Side-chain changes in a minibinder against SdhE

The starting design was a helical minibinder of 94 residues, modelled with its third and fourth helices and the loop between them lying against the FAD assembly factor SdhE from Chromatiales. Every structure and every effect on binding described here came from computation, not experiment.

Target sequence: MSRSSFREKERLQWQCRRGMLELDCLLRRFLDEQYELLSEELQARFRRLLREADPHIYQWLLTAPEEVPEQYVELIRAIRAET

Starting binder sequence: SRIIRLLERIIKRLEKLGGGMKKALKEAKKLLRAVKNGEVKTKKDAVELFRELANELGDADVDDEELFDNVNKLQERIFSVKDSDNYHEKILNQ

Co-folded model of the target and the binder:
């Protein structure tokens, strides 16, 4: 049923740390402030996004948002709206 | 090396927790070997290996206070080291 726990957010924090200051701050802030407000579908997309390669996440969030895969468009817009 | 001691503690705890931790244990051992063997040559290498461990801990839905404490400490020590030509030596001194 619910697999969610307050520890889920703490586990996701490990995955948000990419070693790039701008990206790390953006992902951590979104995790802390917005993740729990997302629909289950968007939460799952965020968890999948965190499994993507760093150059892709960097590209989609910071340098070339026009290249965002369709599955991530809504999510990337939400993350970018915080900046 | 504190990083090696943290990884050894993480591995021991994963072994004690058992069956659901097999993939995370594999990744923790991989990271330990890479650190010991000087294979973590750049910060990118460290980040990628740590992320593989973090992904498996997430998939296992880990909820163990000792693991959280040690993994948090491991992350901070690895990521505090500046990238450099001798990154592998610096990470051993952490």
């Amino acid at each position: 049923m619910s697999r969610s726990s307050f520890r889920e957010k703490e586990r996701l924090q490990w995955q948000c740390r990419r070693g790039m200051l701008e990206l790390d701050c953006l992902l951590r802030r979104f995790l802390d402030e917005q993740y729990e407000l997302l629909s289950e579908e968007l939460q799952a997309r965020f968890r999948r996004l965190l499994r993507e390669a760093d150059p892709h996440i960097y590209q989609w969030l910071l340098t070339a948002p026009e290249e965002v895969p369709e599955q991530y468009v809504e999510l990337i817009r939400a993350i970018r709206a915080e900046t | 090396s504190r990083i090696i001691r943290l990884l050894e503690r993480i591995i021991k705890r994963l072994e004690k927790l058992g069956g659901g931790m097999k993939k995370a244990l594999k990744e923790a051992k991989k990271l330990l070997r890479a650190v010991k063997n000087g294979e973590v040559k750049t910060k990118k290498d460290a980040v990628e290996l740590f992320r593989e461990l973090a992904n498996e801990l997430g998939d296992a839905d880990v909820d163990d206070e000792e693991l959280f404490d040690n993994v948090n400490k491991l992350q901070e020590r690895i990521f505090s080291v500046k990238d450099s030509d001798n990154y592998h030596e610096k990470i051993l001194n952490q």

Target Trp14 sat among binder Phe50, Ala54, Leu57, Val62, Phe68, Val71 and Gln75, and formed a hydrogen bond with binder Asn72. Around it, the binder's acidic Asp59, Asp61, Asp63 and Glu76 paired with target Arg51, Arg11, Arg7 and Arg17, respectively. This design was the current lead at the outset, and each trial was built on and compared with the lead of the moment.

The first trial combined p.Phe68Ser and p.Asn72Arg. Binder Phe68 had rested against target Arg7, Glu10, Arg11 and Trp14, while Asn72 supplied its hydrogen bond to that tryptophan. As a result of these changes, predicted affinity decreased sharply, and both were dropped. The binder could no longer be placed reliably, leaving no new contacts to read. Losing a broad aromatic surface and adding positive charge near an arginine-rich face could each have hurt.

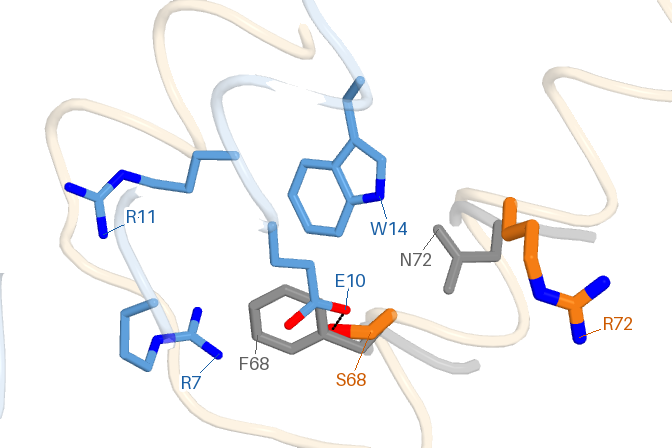
The binder changes p.Phe68Ser and p.Asn72Arg, with old side chains in gray, new ones in orange, and target Arg7, Glu10, Arg11 and Trp14 in blue. Throughout, dashed lines are the polar contacts of just the one model drawn; the discussion ignores those that don't recur across predictions.

The second trial made p.Asn72Leu alone, replacing the hydrogen-bonding partner of target Trp14 with a nonpolar side chain of similar size. With this change, modelled binding weakened greatly, and the lead stood. Again no dependable arrangement of the complex emerged. Leucine's side chain cannot accept a hydrogen bond from the indole NH, which suggested that this position needed its compact polar group.

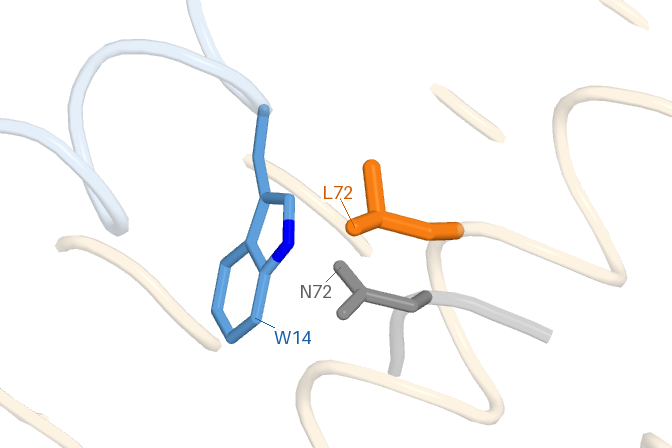
The binder change p.Asn72Leu beside target Trp14.

The third trial paired p.Lys44Arg with p.Arg51Gln. Binder Lys44 had no persistent contact, while binder Arg51 formed a salt bridge with target Asp54 but also lay against the like-charged target Arg18. Against the target, the pair made for a better predicted binder and became the current lead. Arg44 took over the bridge to target Asp54, and Gln51 lay against target Gln15 and Arg18, hydrogen bonding to the backbone of the former. Together they probably relieved repulsion while preserving a useful charge pair, though their contributions could not be separated.

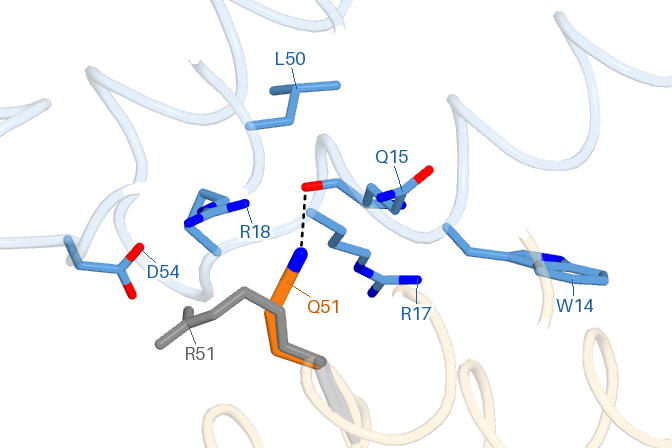
The binder change p.Arg51Gln among target Trp14, Gln15, Arg17, Arg18, Leu50 and Asp54.

The fourth trial introduced p.Gln51Trp and p.Asp59Glu. Binder Gln51 had the contacts just described, and Asp59 was paired with target Arg51. With these changes, the computed affinity of the binder for the target fell steeply, and neither was kept. Trp51 leaned on target Arg18 and Arg51 without bonding to the Gln15 backbone, whereas Glu59 retained the salt bridge and added packing. Trading a hydrogen bond for a bulky ring seemed a plausible cost, although the trial did not isolate it.

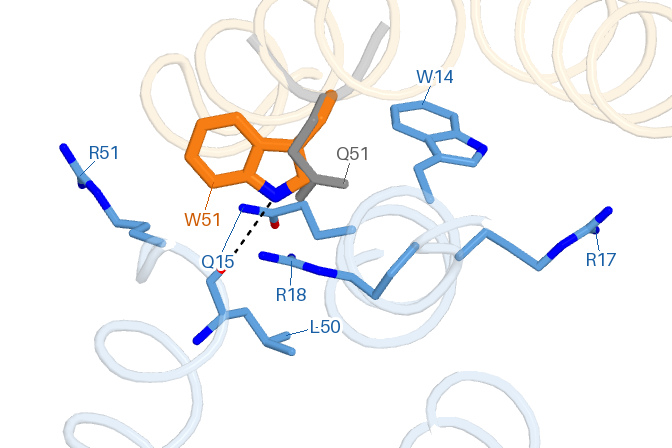
The binder change p.Gln51Trp with target Trp14, Gln15, Arg17, Arg18, Leu50 and Arg51.

The fifth trial made p.Leu57Asn and p.Glu76Phe. Binder Leu57 had covered part of target Trp14, and Glu76 had paired with target Arg17. As a result of the two changes, expected affinity decreased substantially, so the lead remained. Asn57 only grazed target Arg11 and Trp14, and Phe76 found no lasting partner. The binder loop gained contacts with target Ser5 and Phe6, but binder Val62 lost its packing and Glu65 its bridge to target Arg7. Giving up both nonpolar cover and charge pairing likely outweighed the gains.

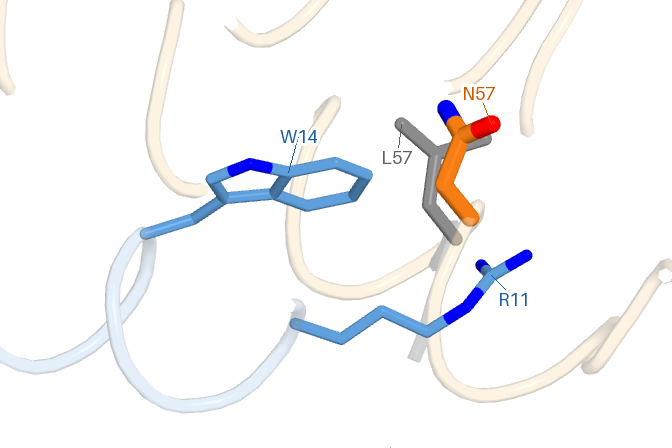
The binder change p.Leu57Asn near target Arg11 and Trp14.

The sixth trial brought p.Val47Gln and p.Gly58Ala. Binder Val47 had rested on target Arg18, and Gly58 had brushed target Arg11 and Arg51. With this pair, predicted binding held roughly steady, and the lead was not replaced. Gln47 kept the contact with target Arg18 and bonded to the Arg17 backbone, Ala58 remained marginal, and binder Gln51 lost its packing against target Gln15. The added hydrogen bond may have done little more than repay that loss and the cost of shedding water.

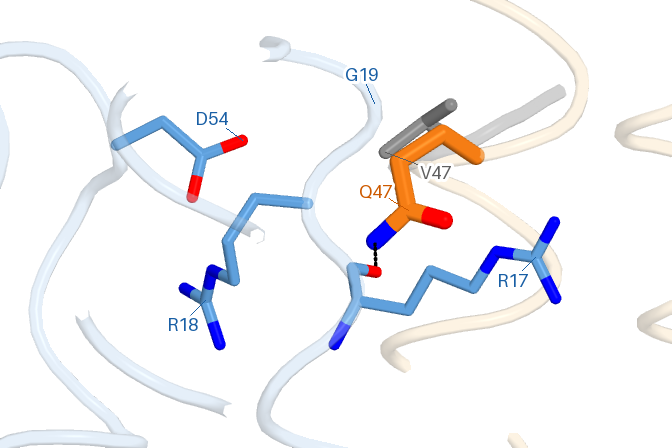
The binder change p.Val47Gln with target Arg17, Arg18, Gly19 and Asp54.

The seventh trial joined p.Asn55Gln to p.Asp59Trp. Binder Asn55 had hydrogen bonded to target Gln15 and touched target Arg51, the salt-bridge partner of Asp59. The combination made for a worse binder in the model and was set aside. Both new residues lay against target Arg51, but the hydrogen bond and salt bridge were gone. In the binder loop, Asp63 gained packing and Val62 lost it. Contact alone was apparently a poor substitute for matched polar groups.

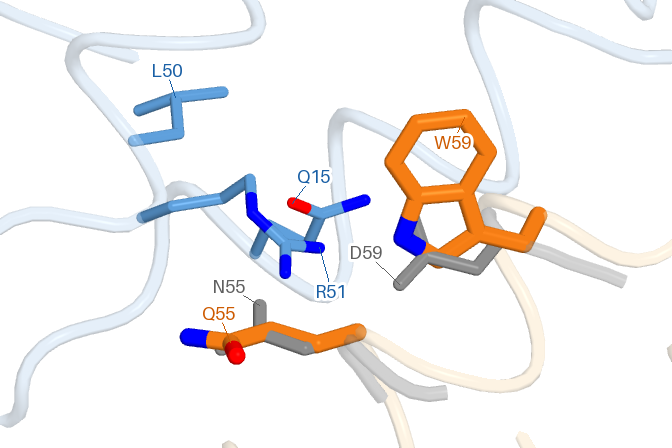
The binder changes p.Asn55Gln and p.Asp59Trp beside target Gln15, Leu50 and Arg51.

The eighth trial tested p.Leu57Met and p.Asn72Trp, at positions that met target Trp14 through packing and a hydrogen bond, respectively. With these changes, the binder's predicted affinity fell a long way, and both were discarded. Met57 still touched target Trp14, and Trp72 lay against target Gln13 and Trp14 without the hydrogen bond. Binder Asn55 gained a backbone hydrogen bond with target Arg51, while Val62 lost its packing. The result fitted a need for asparagine at position 72, although methionine may have contributed.

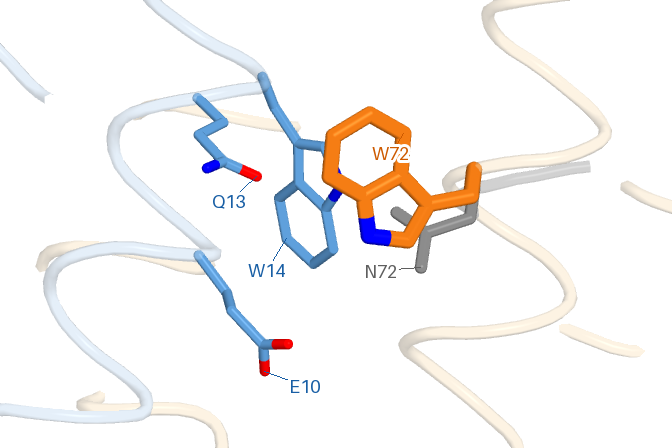
The binder change p.Asn72Trp with target Glu10, Gln13 and Trp14.

The ninth trial made p.Ala60Val, at a loop position with no consistent target contact. As a result of this change, computed affinity increased, and Val60 joined Arg44 and Gln51 in the current lead. The valine itself only skimmed target Arg11. Binder Asp61 and Val62 gave up their salt bridge and backbone hydrogen bond with that arginine, Asp61 settled against target Ser4 and Phe6, and binder Asn55 gained a backbone hydrogen bond with target Arg51. The benefit was probably indirect, with the branched side chain favoring a different loop shape.

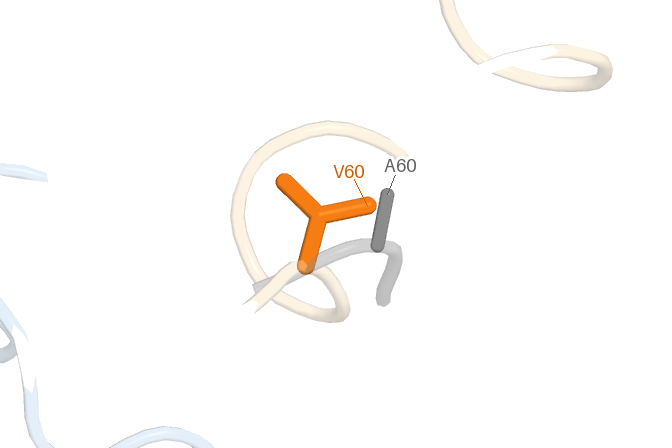
The binder change p.Ala60Val, with no target residue near enough to be drawn.

The tenth trial was p.Val62Tyr, where the valine now made only glancing contact with target Phe6. With tyrosine there, modelled binding weakened, and the lead kept valine. Tyr62 lay against target Arg11, but binder Asp61 shifted its packing from target Ser4 and Phe6 to Ser5, and binder Asp63 lost its bridge to target Arg7. The larger ring may have disturbed its neighbors more than its own contact repaid.

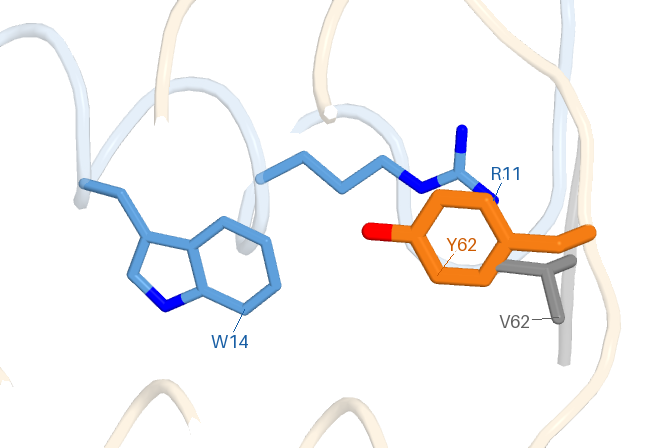
The binder change p.Val62Tyr beside target Arg11 and Trp14.

The eleventh trial combined p.Ala54Gln and p.Phe68Lys. Binder Ala54 had fitted against target Trp14 and Gln15, and Phe68 still spanned target Arg7, Glu10, Arg11 and Trp14. These changes made for a far worse predicted binder and were not retained. The placement of the binder was too uncertain to assign contacts. Crowding at position 54, or a positive charge replacing the ring beside target arginines, could have been responsible.

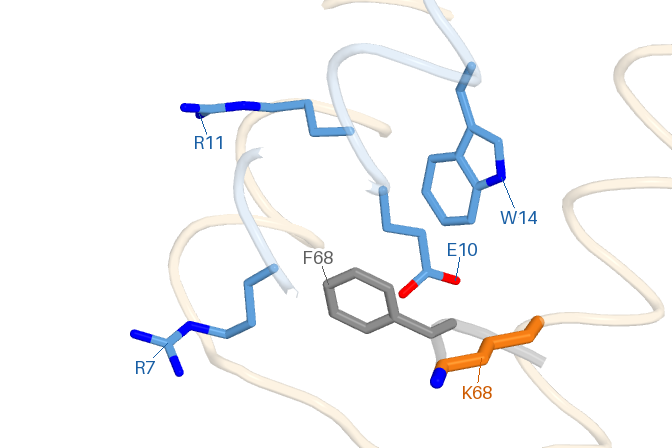
The binder change p.Phe68Lys with target Arg7, Glu10, Arg11 and Trp14.

The twelfth trial made p.Leu57Phe. The leucine had touched target Trp14 and shared a backbone hydrogen bond with target Arg11. With phenylalanine, the expected affinity for the target fell, so leucine stayed. Both interactions survived, and binder Gln51 even regained packing against target Gln15, so the contacts did not explain the decline.

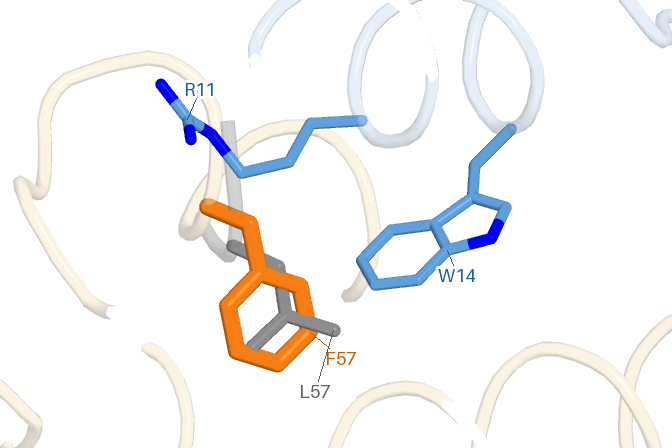
The binder change p.Leu57Phe near target Arg11 and Trp14.

The thirteenth trial paired p.Asp59Glu with p.Ile91Leu. Binder Asp59 had bridged to target Arg51, while Ile91, in the fifth helix, had no regular target contact. After these changes, predicted affinity held about level, and the lead was unchanged. Glu59 kept the bridge and added packing, binder Glu56 also paired with target Arg51, and Leu91 stayed uninvolved. Binder Val47 lost its contact with target Arg18. Either acid appeared acceptable at position 59, which pointed toward Trp51 as the problem in the fourth trial.

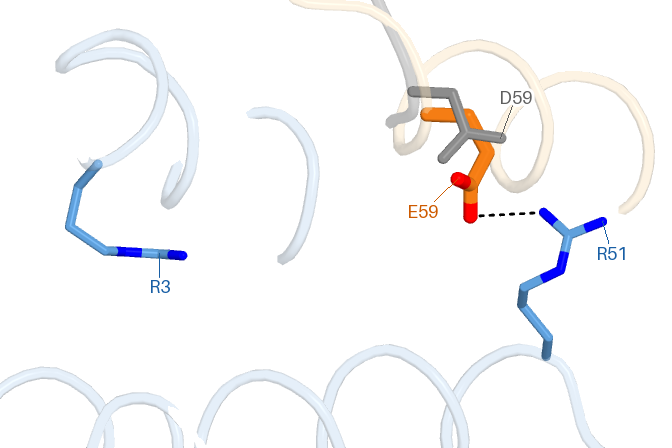
The binder change p.Asp59Glu with target Arg3 and Arg51.

The fourteenth trial, p.Glu76Asp, shortened the acid paired with target Arg17. With this change, computed binding held essentially steady, and the lead kept glutamate. Asp76 formed the same salt bridge, presumably because the long, flexible arginine could accommodate either reach.

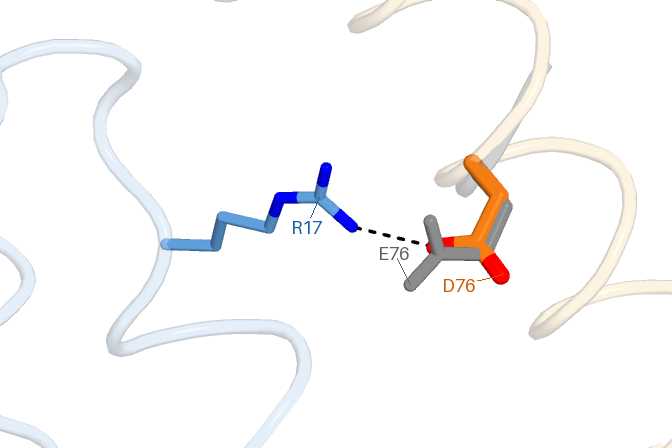
The binder change p.Glu76Asp beside target Arg17.

The fifteenth trial made p.Asp61Leu. The aspartate had hydrogen bonded to target Ser4 and rested against both it and target Phe6. Leucine made for a worse binder by prediction and was dropped. It touched target Arg3 and Ser4 but lacked the hydrogen bond and the Phe6 contact. An acid probably suited this polar, positively charged end of the target better.

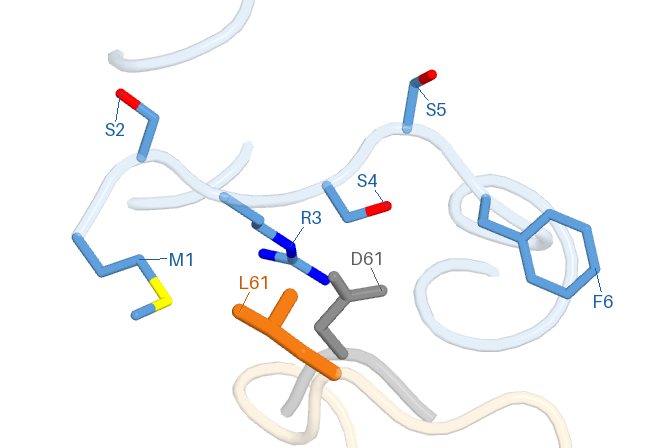
The binder change p.Asp61Leu along target Met1, Ser2, Arg3, Ser4, Ser5 and Phe6.

The sixteenth trial brought together p.Asp59Glu and p.Val62Tyr, replacing the partner of target Arg51 and the valine that brushed target Phe6. With both, the binder's modelled affinity stayed about where it was, and the lead stood. Glu59 kept its bridge, Tyr62 met target Arg11, and binder Asp63 again lost its bridge to target Arg7. This time binder Glu56 and Asp61 gained bridges to target Arg51 and Arg11, respectively, which may have offset the cost seen with tyrosine alone.

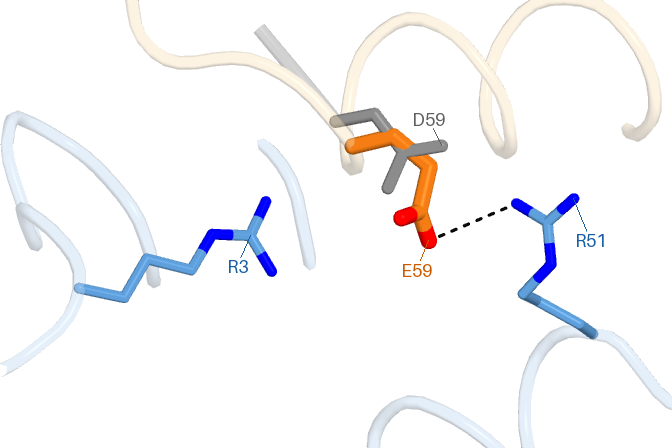
The binder change p.Asp59Glu, shown near target Arg3 and Arg51.

The best design overall came from the ninth trial and carried p.Lys44Arg, p.Arg51Gln and p.Ala60Val. It was predicted to bind far better than the starting design, and its interface was modelled with confidence.

Final binder sequence: SRIIRLLERIIKRLEKLGGGMKKALKEAKKLLRAVKNGEVKTKRDAVELFQELANELGDVDVDDEELFDNVNKLQERIFSVKDSDNYHEKILNQ

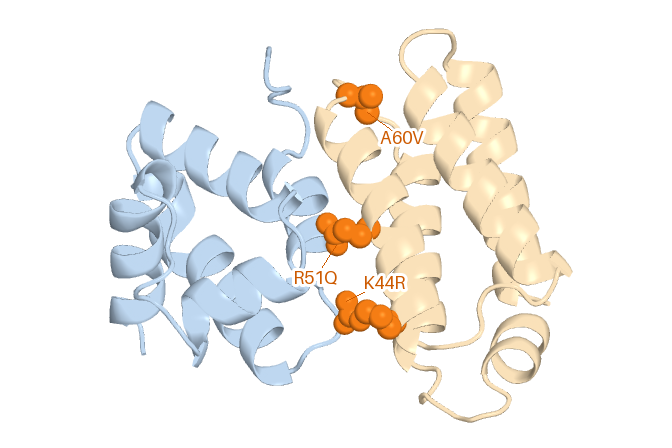
The final complex, with the target in pale blue, the binder in pale orange, and side chains that differ from the start as orange spheres.

Taken together, the predictions favored a close fit around target Trp14, built from binder Ala54, Leu57, Phe68, Val71, Asn72 and Gln75. Single changes supported a compact hydrogen-bonding amide at 72 and leucine over an aromatic ring at 57. The case for an aromatic residue at 68 and a small one at 54 rested on paired changes. Beside this core, the favored design offered target Gln15 neutral amides at binder positions 51 and 55, and reached target Asp54 with Arg44.

At the rim, the predictions favored acids at binder positions 59 and 76, of either length, facing target Arg51 and Arg17, along with valine at 60 and aspartate at 61 in the loop. They argued against placing positive charge next to the target's arginines, stripping nonpolar cover from its Trp14, and exchanging hydrogen bonds or salt bridges for hydrophobic bulk.